Researcher: The target is a response regulatory domain-containing protein from Bacteroidota: MSNKDILVIDDSNTNLVLLESLFKSNGYRVSSSTNGREGLESVSKNIPDLIYLDLKMPEVDGFDFIKELRKNKDYKDIPVVILSAISDRETIIRSIELGVVEYLTKPLDIEKIIQLTKNILSR

The starting nanobody, numbered sequentially, is: EVQLVESGGGLVQAGGSLRLSCVASGITFGDYAKAWYRQPPGNERDWVATILEGFSAYADSVKGRFTVSRDNAKNTLYLQMNSLEPEDTATYYCWDRARRIWGQGTLVTVSS

Predicted starting complex, target first:
Amino acid sequence: MSNKDILVIDDSNTNLVLLESLFKSNGYRVSSSTNGREGLESVSKNIPDLIYLDLKMPEVDGFDFIKELRKNKDYKDIPVVILSAISDRETIIRSIELGVVEYLTKPLDIEKIIQLTKNILSR
Amino acid sequence: EVQLVESGGGLVQAGGSLRLSCVASGITFGDYAKAWYRQPPGNERDWVATILEGFSAYADSVKGRFTVSRDNAKNTLYLQMNSLEPEDTATYYCWDRARRIWGQGTLVTVSS
């Protein structure tokens, strides 16, 4: 059981249902959003302990979400993990420059996601 | 208690080299991102370099001169600093963004 909050931002309903089920079954509280604007609104209502963020979303670049998040002193240090179908070196390096803590490529590796989450949030 | 402890700082002449170390205790690092920051005297902390798995990224001011690396067996993050300039004078900090943990810092002074 955990009192930690996870925010998942992904435009795929299938991915959101999977990740919500996964994190809830592991004792985390989960909020989900289908786009970056909804995600920023969610953060302002309840600051999450960890964000899982899809880069490939229609019209809204996941990088724009991260840049906006980092502007606010209350949110700038929230750990962000990227989930993306994009695996090219340039995109990964750009993510690192924006301060993400991990970059996971799709298809989703459920075991690695849970292990990473426990490593980041547990103590 | 979880701690990050930097070492390897000191006084060095311009053009010289130093290797900084950051040792973690109370945790095992992991493959997620680890970073070096620096704080020049009287200034804010600036990002220097980050390593994430097999990828590294650097601030423009240090590209080609600094190399970040890690040794997971020793639970240690390194920063190799070559061709040092007086503008590199700063306190250097190890940063674990995932856990939001800063090290205590190690001072590097580069004399002309």
């Amino acid at each position: 059981m955990s009192n930690k909050d996870i925010l998942v931002i992904d435009d795929s309903n299938t991915n959101l249902v999977l990740l919500e089920s996964l994190f809830k079954s592991n004792g985390y509280r989960v909020s989900s959003s289908t786009n970056g604007r909804e995600g920023l609104e969610s953060v302002s209502k309840n600051i999450p302990d960890l964000i899982y963020l899809d880069l490939k979303m229609p019209e809204v670049d996941g990088f724009d979400f991260i840049k906006e998040l980092r502007k606010n002193k209350d949110y700038k240090d929230i750990p962000v993990v990227i989930l993306s179908a994009i695996s090219d070196r340039e995109t990964i390096i750009r993510s690192i420059e924006l301060g993400v803590v991990e970059y996971l490529t799709k298809p989703l590796d459920i075991e690695k996601i849970i292990q990473l989450t426990k490593n980041i949030l547990s103590r | 208690e979880v701690q990050l402890v930097e070492s390897g700082g000191g006084l060095v002449q311009a053009g010289g080299s130093l290797r900084l170390s950051c040792v973690a205790s109370g945790i095992t690092f992991g493959d997620y991102a680890k970073a070096w920051y620096r704080q020049p005297p009287g200034n804010e902390r600036d990002w220097v370099a980050t390593i994430l798995e097999g990828f590294s990224a650097y601030a423009d001011s240090v590209k080609g001169r600094f190399t970040v690396s890690r040794d997971n067996a020793k639970n240690t993050l390194y920063l190799q600093m070559n061709s040092l300039e007086p503008e590199d004078t700063a306190t250097y900090y190890c940063w674990d963004r995932a856990r939001r943990i800063w090290g205590q810092g190690t001072l590097v002074t580069v004399s002309s």

Modeller: All structures and binding effects discussed here are predicted, not measured.

Researcher: What happens with leucine in place of the binder's Phe29 and valine in place of Leu52?

Modeller: Phe29 in CDR1 has no stable target contact, while Leu52 in CDR2 rests against target Ile96 and Glu102. The modelled interface deteriorates sharply, and no reliable pose emerges. Valine may be too short to reach those partners, though either substitution could be responsible.

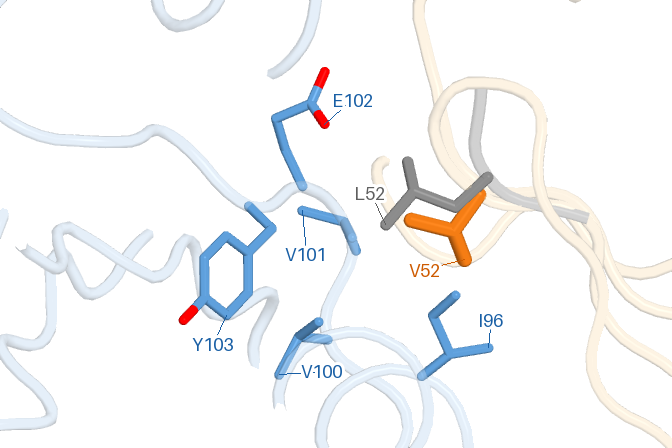
Valine (orange) in place of Leu52 (gray), overlaid on the baseline pose near target Ile96 and Glu102 (blue). Only one of the repeated predictions is pictured each time, with dashes for its possible hydrogen bonds; some don't hold up in repeat predictions, and the text doesn't count them.

Researcher: And methionine in place of both Ala98 and Arg100, in CDR3?

Modeller: Ala98 nestles against target Val101 and Ile120; Arg100 only grazes the target loops around Asp49 and Asp77. The calculation strongly disfavors this mutant and cannot place it confidently. Crowding at position 98 is one possible cause.

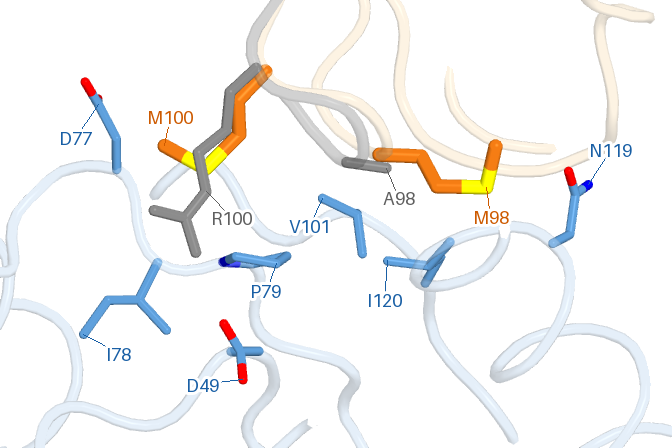
Methionines in place of Ala98 and Arg100, overlaid on the baseline pose near target Asp77, Val101 and Ile120.

Researcher: What about serine in place of Tyr32, with tryptophan in place of Leu52?

Modeller: Tyr32 in CDR1 touches target Leu116, and Leu52 meets target Ile96 and Glu102. The pair is predicted to weaken binding greatly, leaving no dependable pose. Serine might give up packing while tryptophan adds too much bulk.

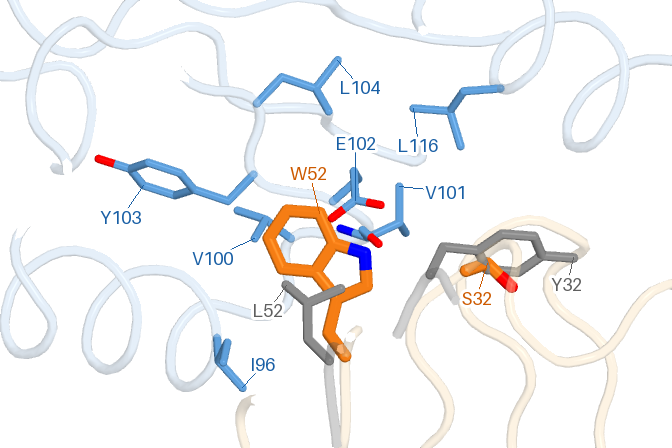
Serine in place of Tyr32 and tryptophan in place of Leu52, overlaid on the baseline pose near target Ile96 and Leu116.

Researcher: How does tyrosine in place of Leu52 fare alone?

Modeller: Exchanging the leucine beside target Ile96 and Glu102 is predicted to diminish binding severely. The pose is uncertain, but a rigid ring may fit this spot poorly.

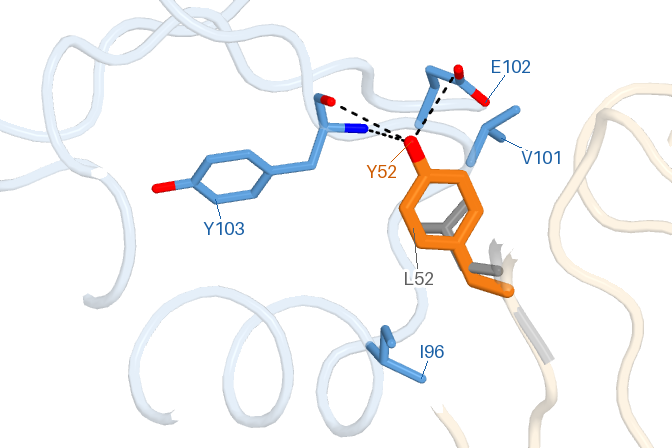
Tyrosine in place of Leu52, near target Ile96 and Glu102.

Researcher: And phenylalanine in place of Leu52?

Modeller: The same leucine contacts are at stake, and the mutant is heavily disfavored by the calculation, without a settled pose. Tyrosine's hydroxyl therefore seems unlikely to be the whole problem; the site appears to prefer leucine's size and shape.

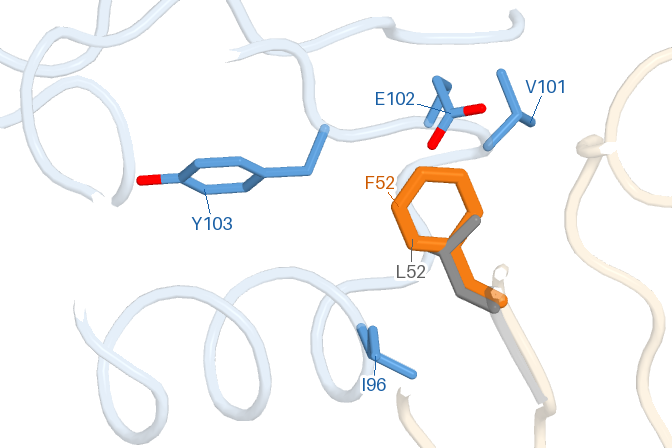
Phenylalanine in place of Leu52, overlaid on the baseline pose near target Ile96 and Glu102.

Researcher: What does asparagine in place of both Ile27 and Asp31 do?

Modeller: Within CDR1, Ile27 has no lasting target contact and Asp31 just brushes target Glu102. The modelled interface improves, and this mutant becomes the baseline. Neither asparagine gains a contact, so contacts do not explain the result. Removing a negative charge near Glu102 might help, but neither substitution is isolated.

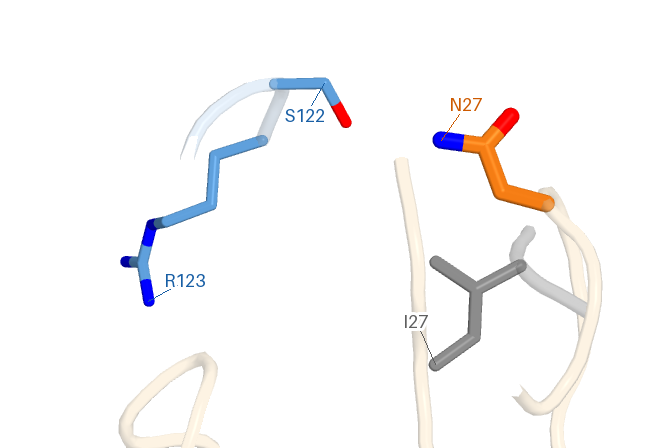
Asparagine in place of Ile27, shown with target Ser122 and Arg123.

Researcher: What about glutamine in place of Arg97 and tryptophan in place of Arg100?

Modeller: Arg100 touches the target only lightly. Arg97 in CDR3, however, forms a salt bridge with target Asp77, hydrogen-bonds to the target backbone at Lys76 and Gly99, and lies against target Gly99, Val101 and the like-charged Arg70. Predicted binding weakens drastically, with no trustworthy pose. Losing Arg97's network is a plausible cause, though tryptophan may contribute.

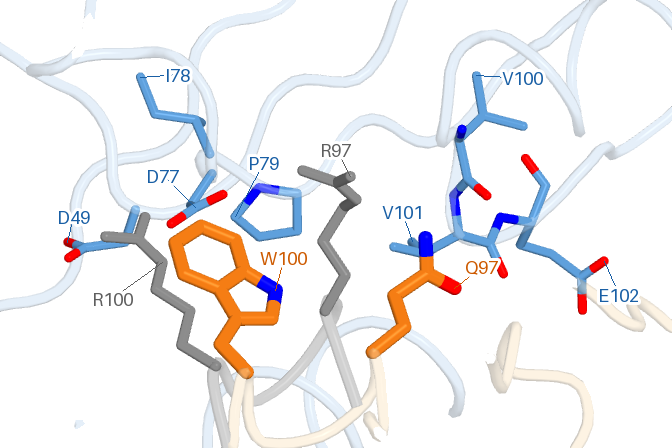
Glutamine in place of Arg97 and tryptophan in place of Arg100, overlaid on the baseline pose near target Asp77 and Val101.

Researcher: And tyrosine in place of Leu52, with asparagine in place of Arg97?

Modeller: These residues supply packing on target Ile96 and the salt bridge to target Asp77. The modelled interface deteriorates greatly, and the binder's placement is unresolved. Tyrosine is already disfavored alone, so asparagine's share is unknown.

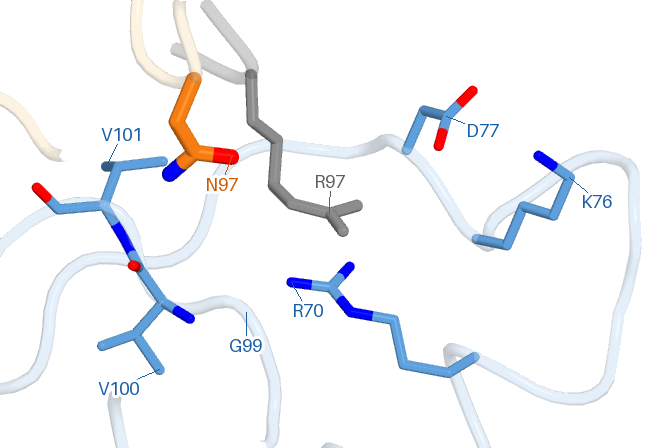
Asparagine in place of Arg97, overlaid on the baseline pose near target Arg70, Asp77 and Gly99.

Researcher: What of tyrosine in place of Arg99 and valine in place of Arg100?

Modeller: Arg99 in CDR3 hydrogen-bonds to the backbone of target Asn119, while Arg100 skims the target loops. The calculation strongly disfavors the pair and finds no convincing pose. Losing that bond, or two positive charges, could be responsible.

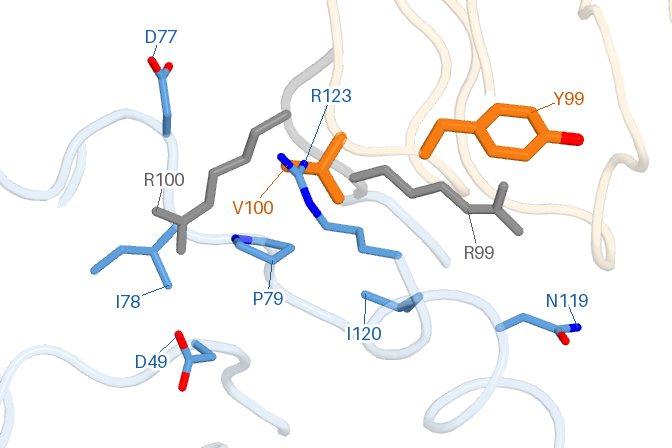
Tyrosine in place of Arg99 and valine in place of Arg100, overlaid on the baseline pose near target Asp77 and Asn119.

Researcher: How about valine in place of Ala98?

Modeller: Alanine sits against target Val101 and Ile120. The substitution is predicted to diminish binding. Valine additionally reaches target Leu116 and Asn119, but the pose shifts: binder Ala33 loses its backbone hydrogen bond and packing with target Val101, and binder Trp95 leaves target Asp77. Despite new contacts elsewhere, the branched side chain seems to wedge the backbones apart.

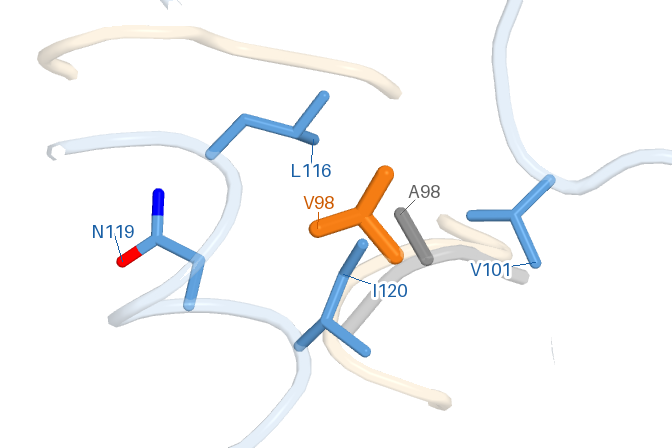
Valine in place of Ala98 near target Val101 and Ile120, with the baseline binder overlaid on the new pose.

Researcher: And glutamate in place of Ala57, with tryptophan in place of Ile101?

Modeller: Ala57 in CDR2 touches target Ile96; Ile101 in CDR3 has no consistent target partner. Binding is predicted to weaken greatly, and no clear pose results. A charge beside hydrophobic Ile96 may be costly, although tryptophan's effect cannot be separated.

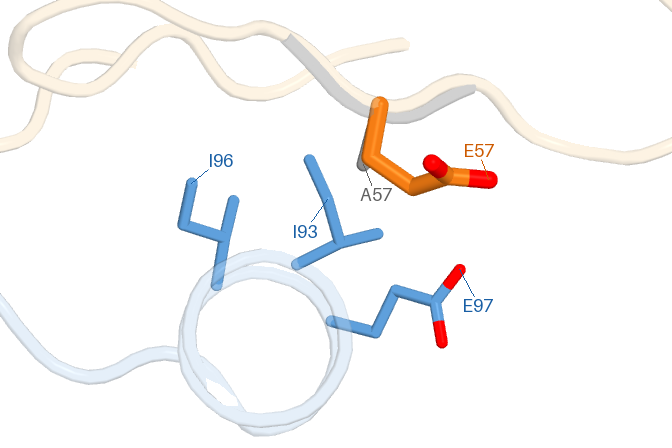
Glutamate in place of Ala57, overlaid on the baseline pose near target Ile96 and Glu97.

Researcher: What happens with glutamine in place of Glu53?

Modeller: Glu53 in CDR2 lies close to target Glu102, also negative. The substitution is predicted to boost binding and joins the two asparagines in the baseline. Glutamine hydrogen-bonds to Glu102 and to the backbone of target Tyr103. Its neutral amide probably relieves repulsion while offering a hydrogen-bond donor at similar length.

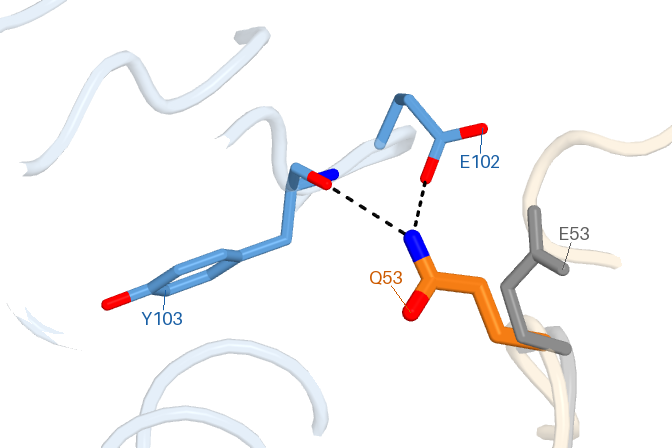
Glutamine in place of Glu53, beside target Glu102 and Tyr103.

Researcher: What about threonine in place of Lys34, with valine in place of Ala98?

Modeller: Lys34 in CDR1 makes no persistent target contact; Ala98 meets target Val101 and Ile120. The modelled interface deteriorates sharply. Threonine gains no partner, and valine trades Ile120 for target Leu116 and Asn119. The shifted pose again breaks binder Ala33's backbone bond, which probably contributes.

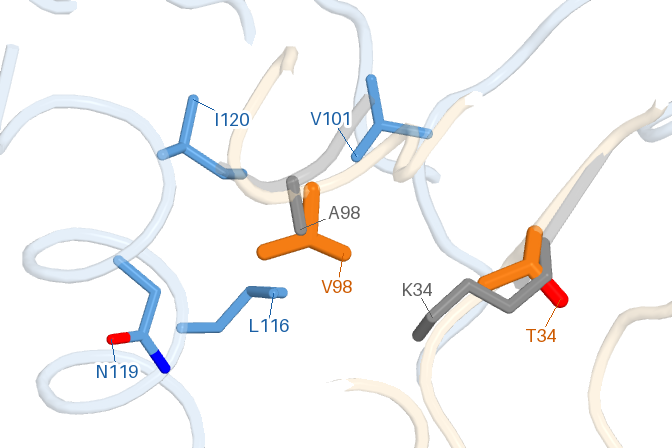
Threonine in place of Lys34 and valine in place of Ala98, shown with target Val101 and Asn119 and the baseline binder overlaid on the new pose.

Researcher: And valine in place of Ala98 alone, on this baseline?

Modeller: Alanine's partners are still target Val101 and Ile120. The calculation disfavors the mutant, though less than with threonine added. Valine keeps both partners, but the binder shifts. Its Tyr32 and Ala33 gain hydrogen bonds to target Asn119 and Glu102 while losing Ile120 and Val101, respectively, apparently a poor exchange.

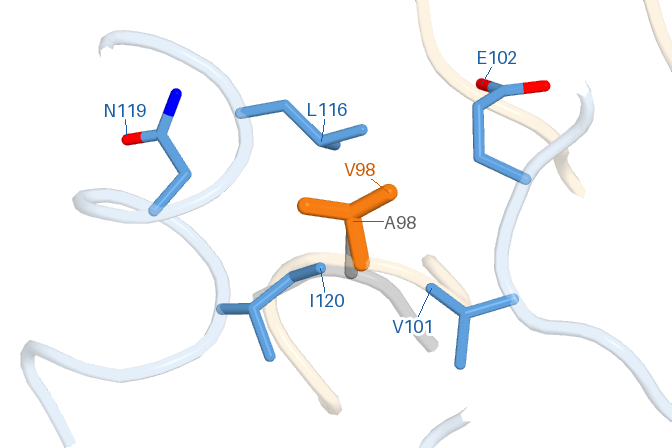
Valine in place of Ala98 near target Val101, Glu102 and Ile120, with the baseline binder overlaid on the new pose.

Researcher: How does leucine in place of Phe29 fare with valine in place of Ala98?

Modeller: Phe29 has no regular target partner, while Ala98 touches target Val101 and Ile120. Predicted binding diminishes steeply. Leucine makes no stable contact, valine misses Ile120, and the shift separates binder Ala33 from Val101. Phe29 may help shape CDR1, but that is an inference.

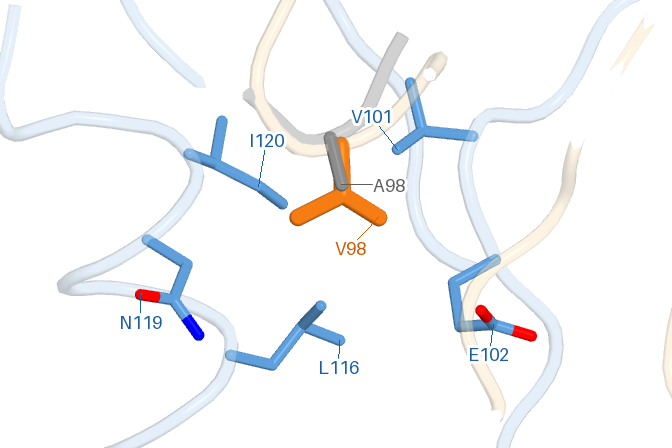
Valine in place of Ala98 near target Val101, Leu116 and Asn119, with the baseline binder overlaid on the new pose.

Researcher: And alanine in place of Arg97?

Modeller: Arg97 links to target Asp77 and the target backbone at Lys76 and Gly99. This mutant is strongly disfavored by the calculation. Alanine retains only target Val101, and binder Tyr32, Trp95 and Ala98 also lose packing. Arginine's reach and charge therefore appear to anchor the surrounding interface.

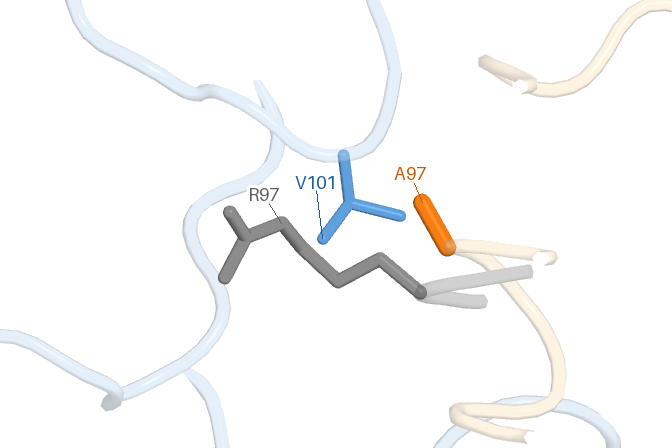
Alanine in place of Arg97 near target Val101, with the baseline binder overlaid on the new pose.

Researcher: Which design comes out best overall?

Modeller: The one with asparagine in place of Ile27 and Asp31, and glutamine in place of Glu53. The calculation favors it greatly over the start, with moderate confidence in its interface. Its sequence is: EVQLVESGGGLVQAGGSLRLSCVASGNTFGNYAKAWYRQPPGNERDWVATILQGFSAYADSVKGRFTVSRDNAKNTLYLQMNSLEPEDTATYYCWDRARRIWGQGTLVTVSS

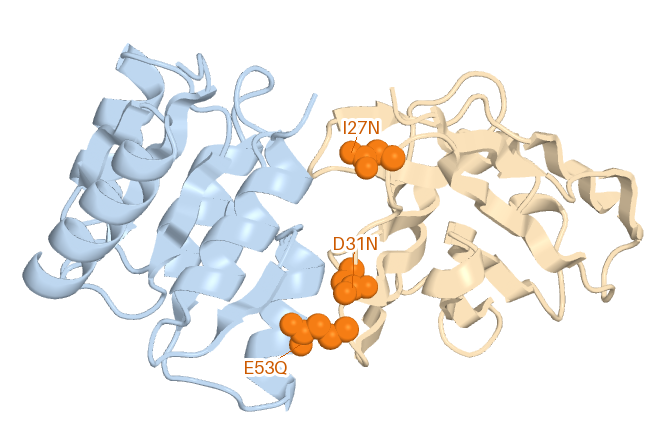
The final complex, with the target pale blue, the binder pale orange and the substituted side chains as orange spheres.

Researcher: What does this target want from a binder?

Modeller: In CDR3, the predictions favor a long, positive Arg97 reaching target Asp77, with Trp95 packing alongside and Arg99 bonding to the backbone of target Asn119. A small Ala98 appears to let binder Ala33 pair its backbone with target Val101 while binder Tyr32 rests on target Ile120.

In CDR2, they favor aliphatic Leu52, which covers target Ile96 together with the compact Thr50 and Ala57, and a neutral amide at position 53 facing target Glu102. Binder Phe55 adds packing on target Arg89, Ile92 and Ile93, though no mutant tests it.

They argue against aromatic rings at binder position 52, negative charge at 53, a shortened side chain at 97, and extra bulk at 98, even when that bulk adds contacts.